Designing an antibody against a bacterial hemolysin-type calcium-binding region

The target is a bacterial hemolysin-type calcium-binding region: MQHVLTNVDAEYFGSANGTEFQLDNVSYFTNQHAGLHGGAGIDTLKLTGAGQTLDVSKLLNVGGHDKITSIEVIDITGVGNNTLKLSMRDVLELGHENVFRNDGHTQLMVNGNAGDRVELSGMSGLAIGKGQWTNQGLISLNGQAYMVYENAALHVELLVQSSISTQLV

The starting antibody Fv, numbered sequentially along each chain, is: VH: QVQLVESGGGVVQPGRSLRLSCAASGFTLSNYDMHWVRQAPGKGLEWVAVIRKKDGKTYSVDSVKGRFTISRDNSKNTLFLQMNSLRAEDTAVYYCAKEQAGSGSSSMGLVWGQGTTVTVSS VL: QSVLTQPPSVSAAPGQKVTISCSGSSSDGFDYYVSWYQQLPGTAPKLLIYDDNKRASGIPDRFSGSKSGTSTTLGITGLQTGDEADYYCGTEDLANRRWVFGGGTKLTVL

In silico complex, binder last:
């Protein structure tokens, strides 16, 4: 099921069988009642535009409301260079256990292409990587290559399509 | 006007059960991680349990696992702590706490109710 | 599990400044952001400071927080007799989805 969002101040809800929310402009999230809620299944937030920056930390816990819920895939492919900003807490809050790999980790997947960028932040101040991401190398999922970023202590991982440039900040 | 009002405390013998309630007003309880924290007489604060807003999963301190169950009733905007097989060391004031909304990797802190007293003695 | 260390007591005269420390080790969850709570005698804890240095709503600016490495400090200036209370630091242990607290500091204003 697909929802093509038109910058309207409204909430959108997915079906039980996976939903793709297509968004051409991240300014949709500045609307007072903006919200994308995937429900059951594997749900995707897809950027269709170019030159956009999506900062997930500005979408979660906004006055006690999450502007995105039950989204397992963030696709920043679009038609030009897009940037996704994620923190470790964002992945823990948004992701789900064992969605893509059966390893006991909370997981989120990011798809994109060359020119797209992920800024991935950790937690501060830990000596043994309790708040840090580690690059675990490439895996293949359904014929696509993903770089695995993990924090083993927090049981969390981010799967980033290998075409994307990831910066650990 | 966030308010958290605990009830259900009392004096009970070891091995008995109690159910604590926390009535929330001024916010929708299911939009926040909700906690129980206890304080034994003359002692510090000890976290007891959480129910997550995200998926309703629960976590508790090891000393109460298998005995205490945190739950919520969203239609009544009420948090619960079912306490079974009570022991003398469970004697404490029990606070309901709302985790503050925030952003990113920040610790947002807790907002507390007034507490309800549980005394476990023979 | 982690332990946050606070001095058991501090004291100062009205109008003075006091600081209260909260320390953990680098192997603990304490290196995340901390929050500070005031507990007046016979009352529930009240949030003063969150995210190390941000004041909760309605908290006067004579209460401040700071962090240096694994040590966090609550500062109180212009001490008043009504500030006499127990003060706790706390942080979220995300690995275990729990909260941990310091042992508390009794502030005496004399």
């Amino acid at each position: 099921m697909q929802h093509v969002l038109t910058n309207v101040d409204a909430e959108y809800f997915g079906s039980a069988n996976g939903t793709e929310f297509q968004l051409d402009n991240v300014s949709y999230f500045t609307n007072q009642h903006a919200g994308l809620h995937g429900g059951a299944g594997i749900d995707t937030l897809k950027l269709t535009g170019a030159g956009q920056t999506l900062d997930v930390s500005k979408l979660l816990n906004v006055g006690g409301h999450d502007k995105i819920t039950s989204i397992e895939v963030i696709d920043i492919t679009g038609v030009g260079n897009n940037t996704l900003k994620l923190s470790m807490r964002d992945v823990l809050e948004l992701g789900h256990e064992n969605v893509f790999r059966n390893d006991g980790h909370t997981q989120l997947m990011v798809n994109g292409n060359a020119g797209d960028r992920v800024e991935l932040s950790g937690m501060s101040g830990l000596a043994i990587g309790k708040g840090q991401w580690t690059n675990q190398g490439l895996i293949s999922l359904n014929g696509q290559a993903y770089m695995v970023y993990e924090n083993a202590a927090l049981h969390v991982e981010l799967l980033v399509q290998s075409s994307i440039s990831t910066q650990l900040v | 006007q966030v308010q958290l009002v605990e009830s259900g405390g009392g004096v009970v013998q070891p091995g008995r059960s109690l159910r604590l309630s926390c009535a929330a007003s001024g916010f929708t309880l299911s939009n926040y991680d909700m906690h129980w924290v206890r304080q034994a007489p003359g002692k510090g604060l000890e976290w007891v349990a959480v129910i997550r807003k995200k998926d309703g999963k629960t976590y508790s301190v090891d000393s109460v696992k298998g005995r205490f169950t945190i739950s919520r009733d969203n239609s009544k905007n009420t948090l619960f702590l079912q306490m079974n097989s009570l022991r003398a060391e469970d004697t404490a004031v029990y606070y309901c706490a709302k985790e503050q909304a925030g952003s990113g990797s920040s610790s947002m802190g807790l907002v507390w109710g007034q507490g309800t007293t549980v005394t476990v003695s023979s | 599990q982690s332990v946050l260390t606070q001095p058991p007591s501090v004291s100062a005269a009205p109008g003075q400044k006091v600081t209260i420390s909260c320390s953990g080790s680098s192997s603990d969850g304490f290196d995340y952001y901390v929050s500070w709570y005031q507990q007046l005698p016979g009352t529930a804890p009240k949030l003063l400071i969150y995210d190390d240095n941000k004041r909760a709503s309605g908290i006067p600016d004579r209460f401040s927080g700071s962090k240096s490495g694994t040590s966090t400090t609550l500062g109180i200036t212009g001490l008043q007799t009504g500030d006499e209370a127990d003060y706790y630091c706390g942080t979220e242990d995300l690995a275990n989805r729990r909260w941990v607290f310091g042992g508390g500091t009794k502030l005496t204003v004399l």

All structures and binding effects described here are computed, not measured.

VH K54→R with VH A101→S is predicted to be neutral for binding. The arginine trades lysine's hydrogen bonds to the target's L92 and G95 backbone for one to the E93 backbone, while serine rests against target N61 as alanine does. The starting design remains the template, the base for further substitutions.

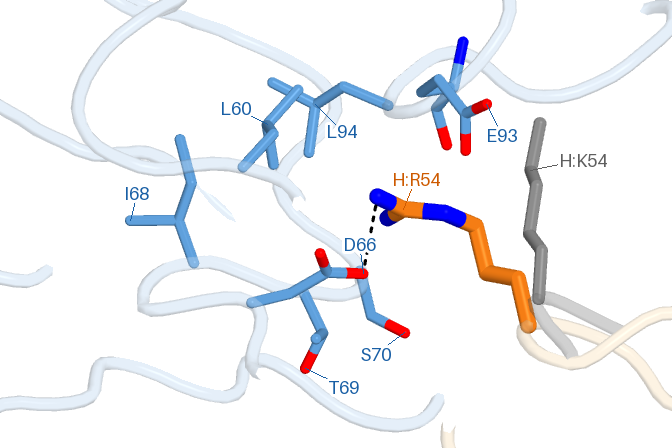
VH K54→R near target E93 and L94, with the old side chain gray, the new one orange and the target blue. Only one of the repeated predictions is pictured each time, with dashes for its possible hydrogen bonds; the text follows the consensus of the predictions, so the two can differ.

The mutant with VH D33→N, A101→G, S103→T and S106→E is worth a look, because it improves predicted binding. G101 gives up contact with target N61, but T103 now bonds to it, backbone to backbone. E106 only grazes the target, and N33 makes no stable contact. VH R52 and VL R97 both gain salt bridges to target E97. No single substitution can take the credit, and all four enter the template.

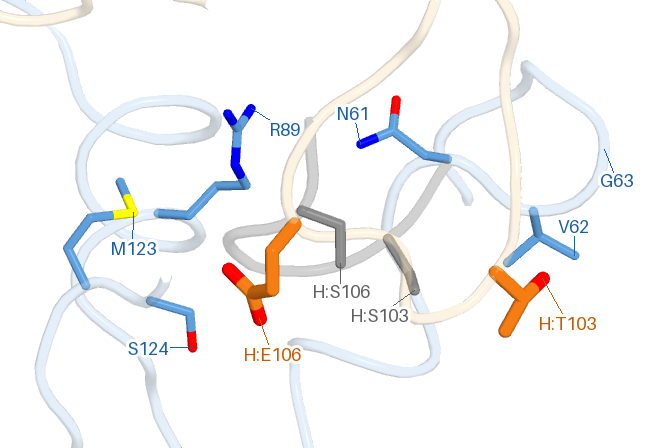
VH S103→T and S106→E near target N61 and R89, with the old binder overlaid on the new pose.

Combining VH K53→H and G102→T with VL Y32→L and Y33→S is expected to lower affinity sharply. No reliable bound structure emerges. In the template, K53 bonds to target N61 and D66, and Y33 lies against target S124 and G125, so losing these side chains may be costly.

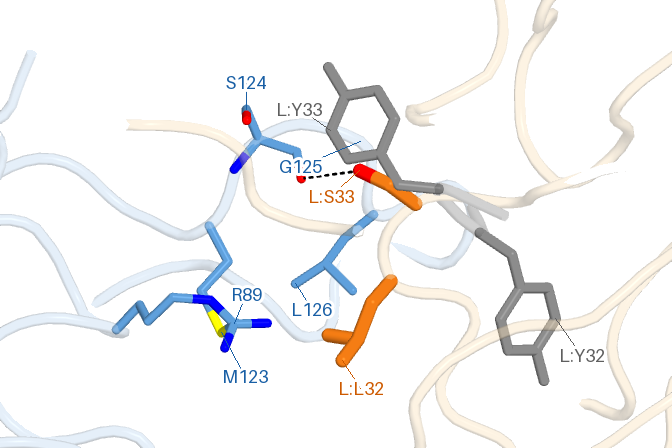
VL Y32→L and Y33→S near target S124 and G125.

Bottom line on VH G101→Y with VL Y32→K: predicted binding is about the same, and the template stays. The tyrosine meets target N61 and the lysine meets target L126, but the lysine also brings positive charge near target R89. Added contact and repulsion may cancel.

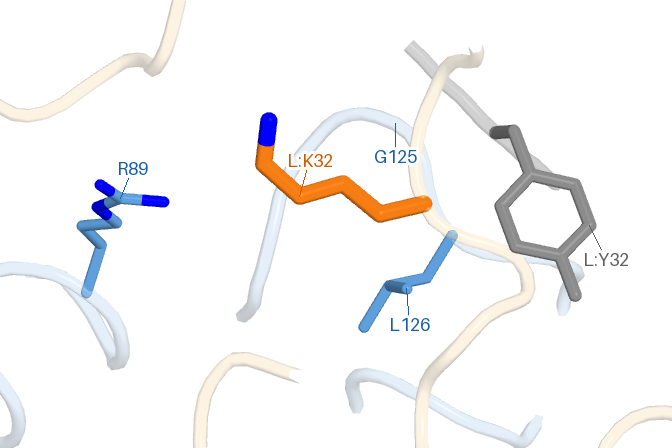
VL Y32→K near target R89 and L126.

With VH R52→Y and G101→T plus VL D28→W and E92→D, modelled binding comes out weaker than for the template. T101 gains a hydrogen bond to target N61, and W28 finds no lasting partner. Y52 loses the salt bridge to target E97 and the shorter D92 loses the one to target R89, which may outweigh the gains.

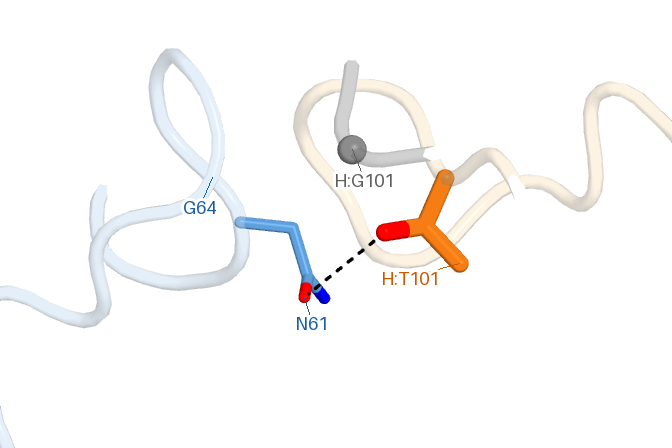
VH G101→T near target N61 and G64.

Carrying VH R52→Y and E106→S plus VL F30→G and Y33→G, the antibody is predicted to bind far more weakly than the template. VH position 52 and VL R97 lose their bridges to target E97, and G33 has no ring to lay against target S124 and G125. G30 gains a backbone bond to target L126, but two glycines may make CDR-L1 too flexible.

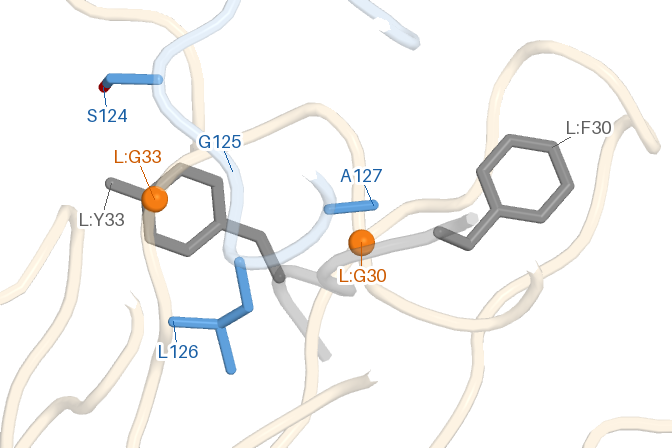
VL F30→G and Y33→G near target S124 to A127.

VH Q100→L with VH M108→D is computed to be strongly unfavorable. The contacts explain little, since position 100 has no stable partner either way and M108 merely brushes target E93. One possibility is that aspartate is poorly tolerated near that acidic residue.

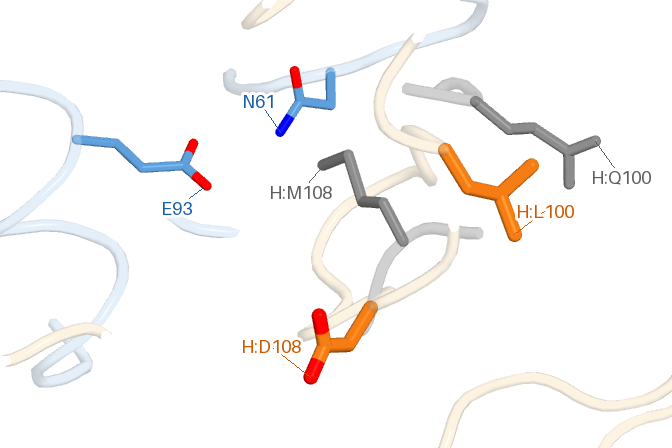
VH M108→D and Q100→L with target N61 and E93.

VH N31→S with VL D31→Y is worth a look, because it hardly moves predicted binding. The serine loses a hydrogen bond to target H65. The tyrosine keeps the backbone bond to target L126 and leans on that leucine, but VL Y33 lets go of target S124 and G125. The trade appears even, and neither substitution is kept.

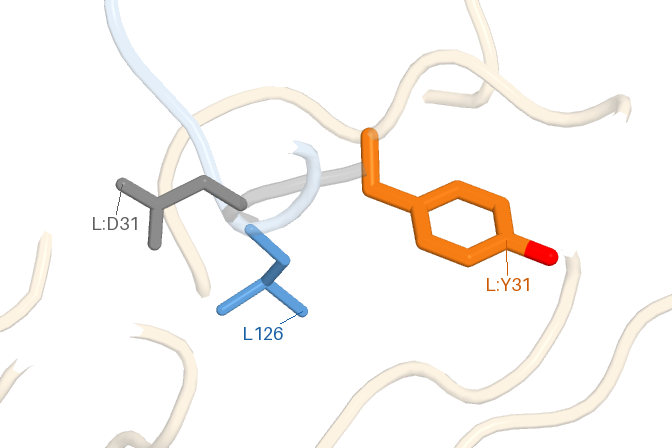
VL D31→Y beside target L126, with the old binder overlaid on the new pose.

Introducing VH S30→R, D55→G and T103→I with VL F30→D is expected to lower affinity greatly. I103 touches target V62 but loses the backbone bond to target N61. Although G55 removes a negative charge near target E97, both VH R52 and VL R97 lose their bridges to that glutamate. R30 and D30 offer little contact to compensate.

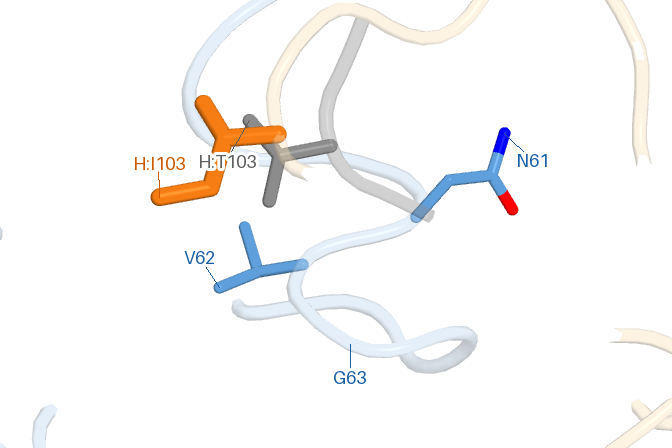
VH T103→I near target N61 and V62.

Bottom line on VH R52→L with VL D31→Y: improved predicted binding, and a new template. L52 gives up the bridge to target E97, while Y31 rests on target L126, a good hydrophobic partner for a ring. VL R97 switches from target E97 to E93, and VL L94 reaches target L92. Since D31→Y was part of a neutral mutant earlier, R52→L may help the interface resettle, though it is not tested alone.

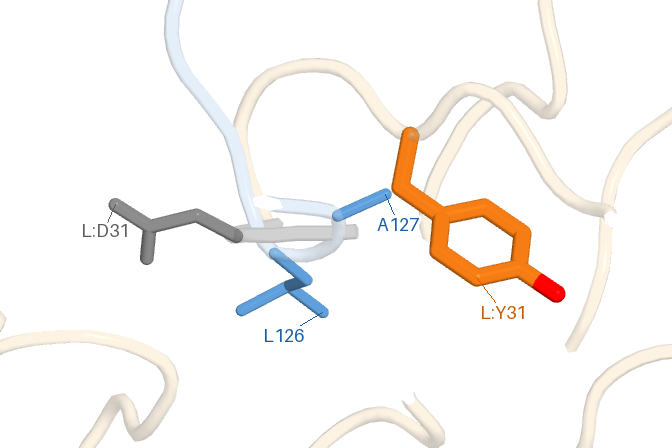
VL D31→Y near target L126 and A127, with the old binder overlaid on the new pose.

With VH G102→N and S105→Y, computed binding comes out weaker than for the template. G102's backbone bond to target G63 and S105's hydrogen bond to target D90 give way to glancing contacts. The larger side chains probably keep CDR-H3 from fitting closely.

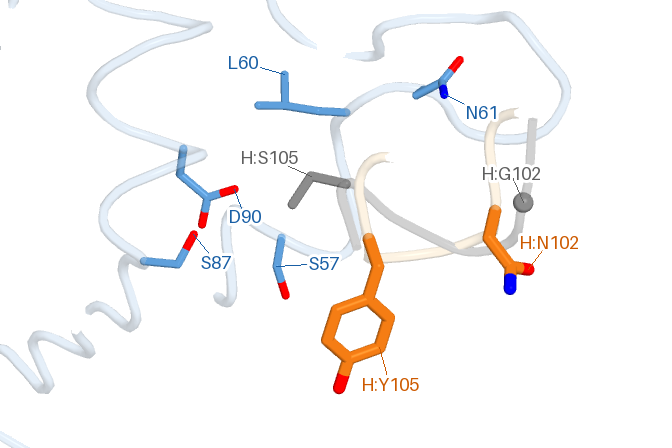
VH S105→Y and G102→N near target S57, N61 and D90.

Carrying VH Q100→L and VL Y32→D, the antibody is predicted to bind more strongly than the template. D32 keeps the contact with target M123 and adds a salt bridge to R89 and a backbone bond to L126. An acid plausibly suits this spot, where lysine earlier met a like charge. L100 bonds to target N61 through its backbone, as does VH G104. Both substitutions join the template, which suggests that M108→D was the trouble in the earlier Q100→L mutant.

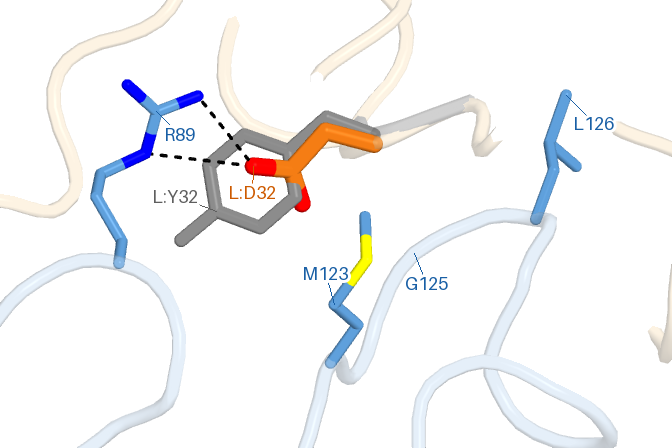
VL Y32→D near target R89, M123 and L126.

VH G102→N with VL R97→L is expected to lower affinity steeply. The complex cannot be modelled with confidence, so only the old contacts offer clues. G102 bonds to the backbone of target N61 and G63, a fit that may need glycine, and leucine cannot replace R97's salt bridge to target E93.

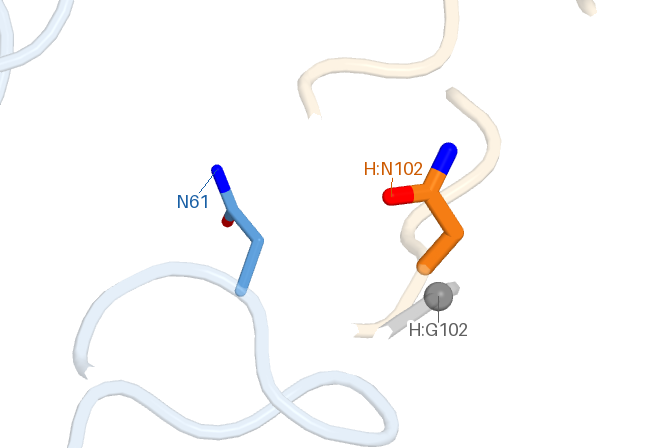
VH G102→N beside target N61.

VH K54→F with VL S27→M, F30→D and D32→Y is worth a look, because it severely impairs predicted binding. Again there is no trustworthy bound structure. The mutant removes the lysine that bonds to the target's L92 and G95 backbone and the acid that pairs with target R89. It also puts a charge where F30 nestles among target M123, A127, A153 and L154. Any of these could hurt.

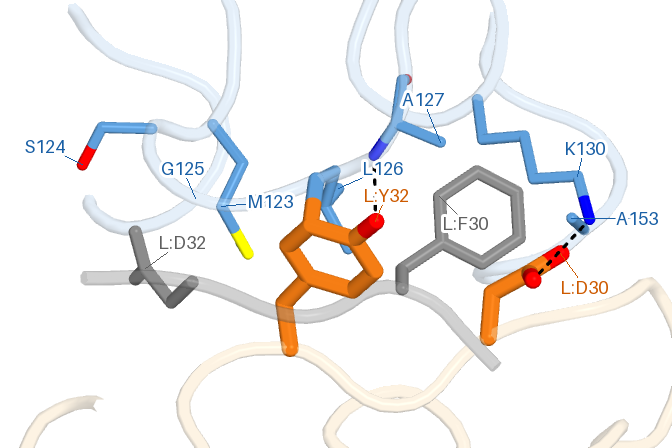
VL F30→D and D32→Y near target M123, A127 and A153.

VH L100→N and L110→D with VL Y31→D and D32→Y are predicted to be highly unfavorable together. N100 loses the bond to target N61, and neighboring CDR-H3 backbone bonds go too, while D110 makes no stable contact. In CDR-L1, the two reversions lose backbone bonds to target L126 and A127 and the bridge to R89. A new bridge from VH E106 to target R89 apparently cannot make up for this.

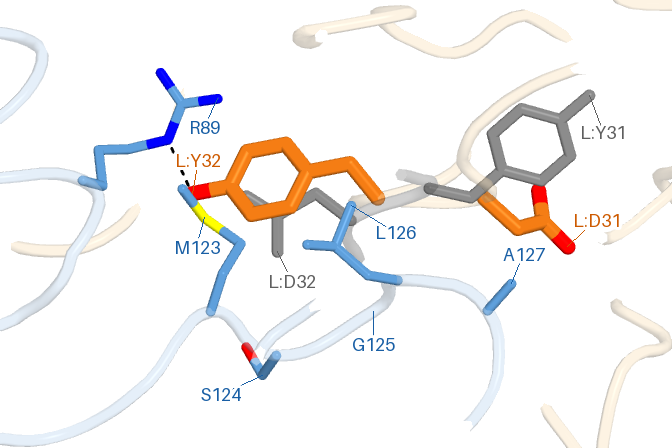
VL D32→Y and Y31→D near target R89, L126 and A127.

Bottom line on VL F30→W with VL Y31→A: much poorer predicted binding. Tryptophan leaves phenylalanine's pocket for target L126, perhaps because it is too bulky. Alanine loses Y31's packing and backbone bonds, and neighboring VL D32 loses its bridge to target R89. Either substitution could be unseating the loop.

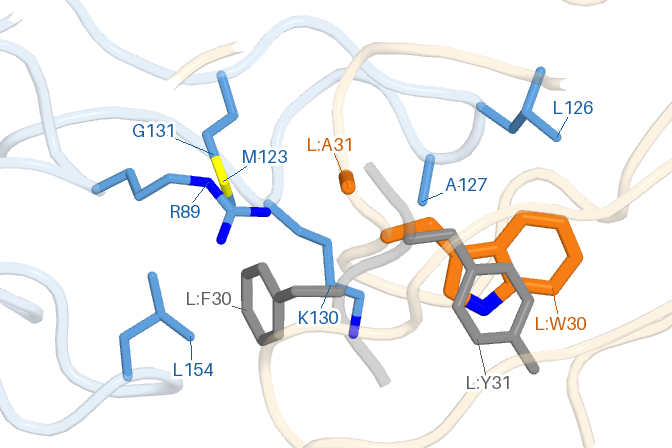
VL F30→W and Y31→A near target M123, L126 and L154.

The best design carries VH D33→N, R52→L, Q100→L, A101→G, S103→T and S106→E with VL D31→Y and Y32→D. It is predicted to bind far better than the start, through a confidently modelled interface: VH: QVQLVESGGGVVQPGRSLRLSCAASGFTLSNYNMHWVRQAPGKGLEWVAVILKKDGKTYSVDSVKGRFTISRDNSKNTLFLQMNSLRAEDTAVYYCAKELGGTGSESMGLVWGQGTTVTVSS VL: QSVLTQPPSVSAAPGQKVTISCSGSSSDGFYDYVSWYQQLPGTAPKLLIYDDNKRASGIPDRFSGSKSGTSTTLGITGLQTGDEADYYCGTEDLANRRWVFGGGTKLTVL

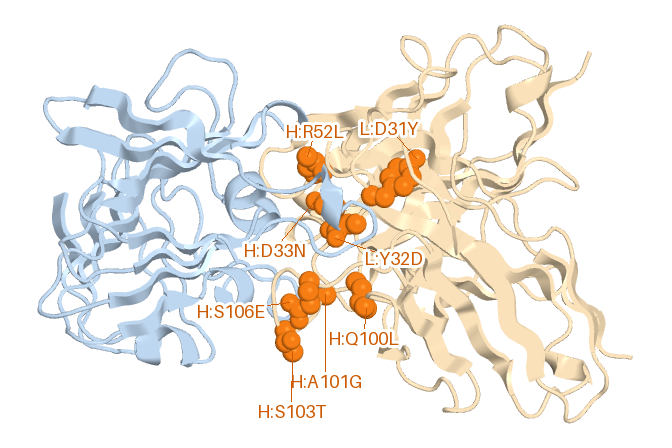
The final complex, with the target pale blue, the binder pale orange and the changed side chains as orange spheres.

Against this target, the predictions favor a CDR-L1 that lies closely along target M123 to K130. That means phenylalanine at VL 30 for the largely hydrophobic pocket, tyrosine at VL 31 against target L126, aspartate at VL 32 for target R89, and tyrosine at VL 33 over target S124 and G125. In CDR-L3, VL E92 gives R89 a second acidic partner, and VL L94 adds hydrophobic contact.

They also favor a CDR-H3 whose backbone can bond to target S57, L60, N61 and G63, with small residues at VH 102, 104 and 105. Basic side chains complete the interface: VH K53, VH K57 and VL R97 pair with target D66, E97 and E93, respectively, and VH K54 bonds to the target backbone. The salt bridge from VH R52 appears dispensable.

The warnings are less certain, because every mutant combines substitutions. The predictions argue against bulk at VH 102 and 105, an acid at VH 108, a shorter acid at VL 92, and replacing VL F30 or Y33.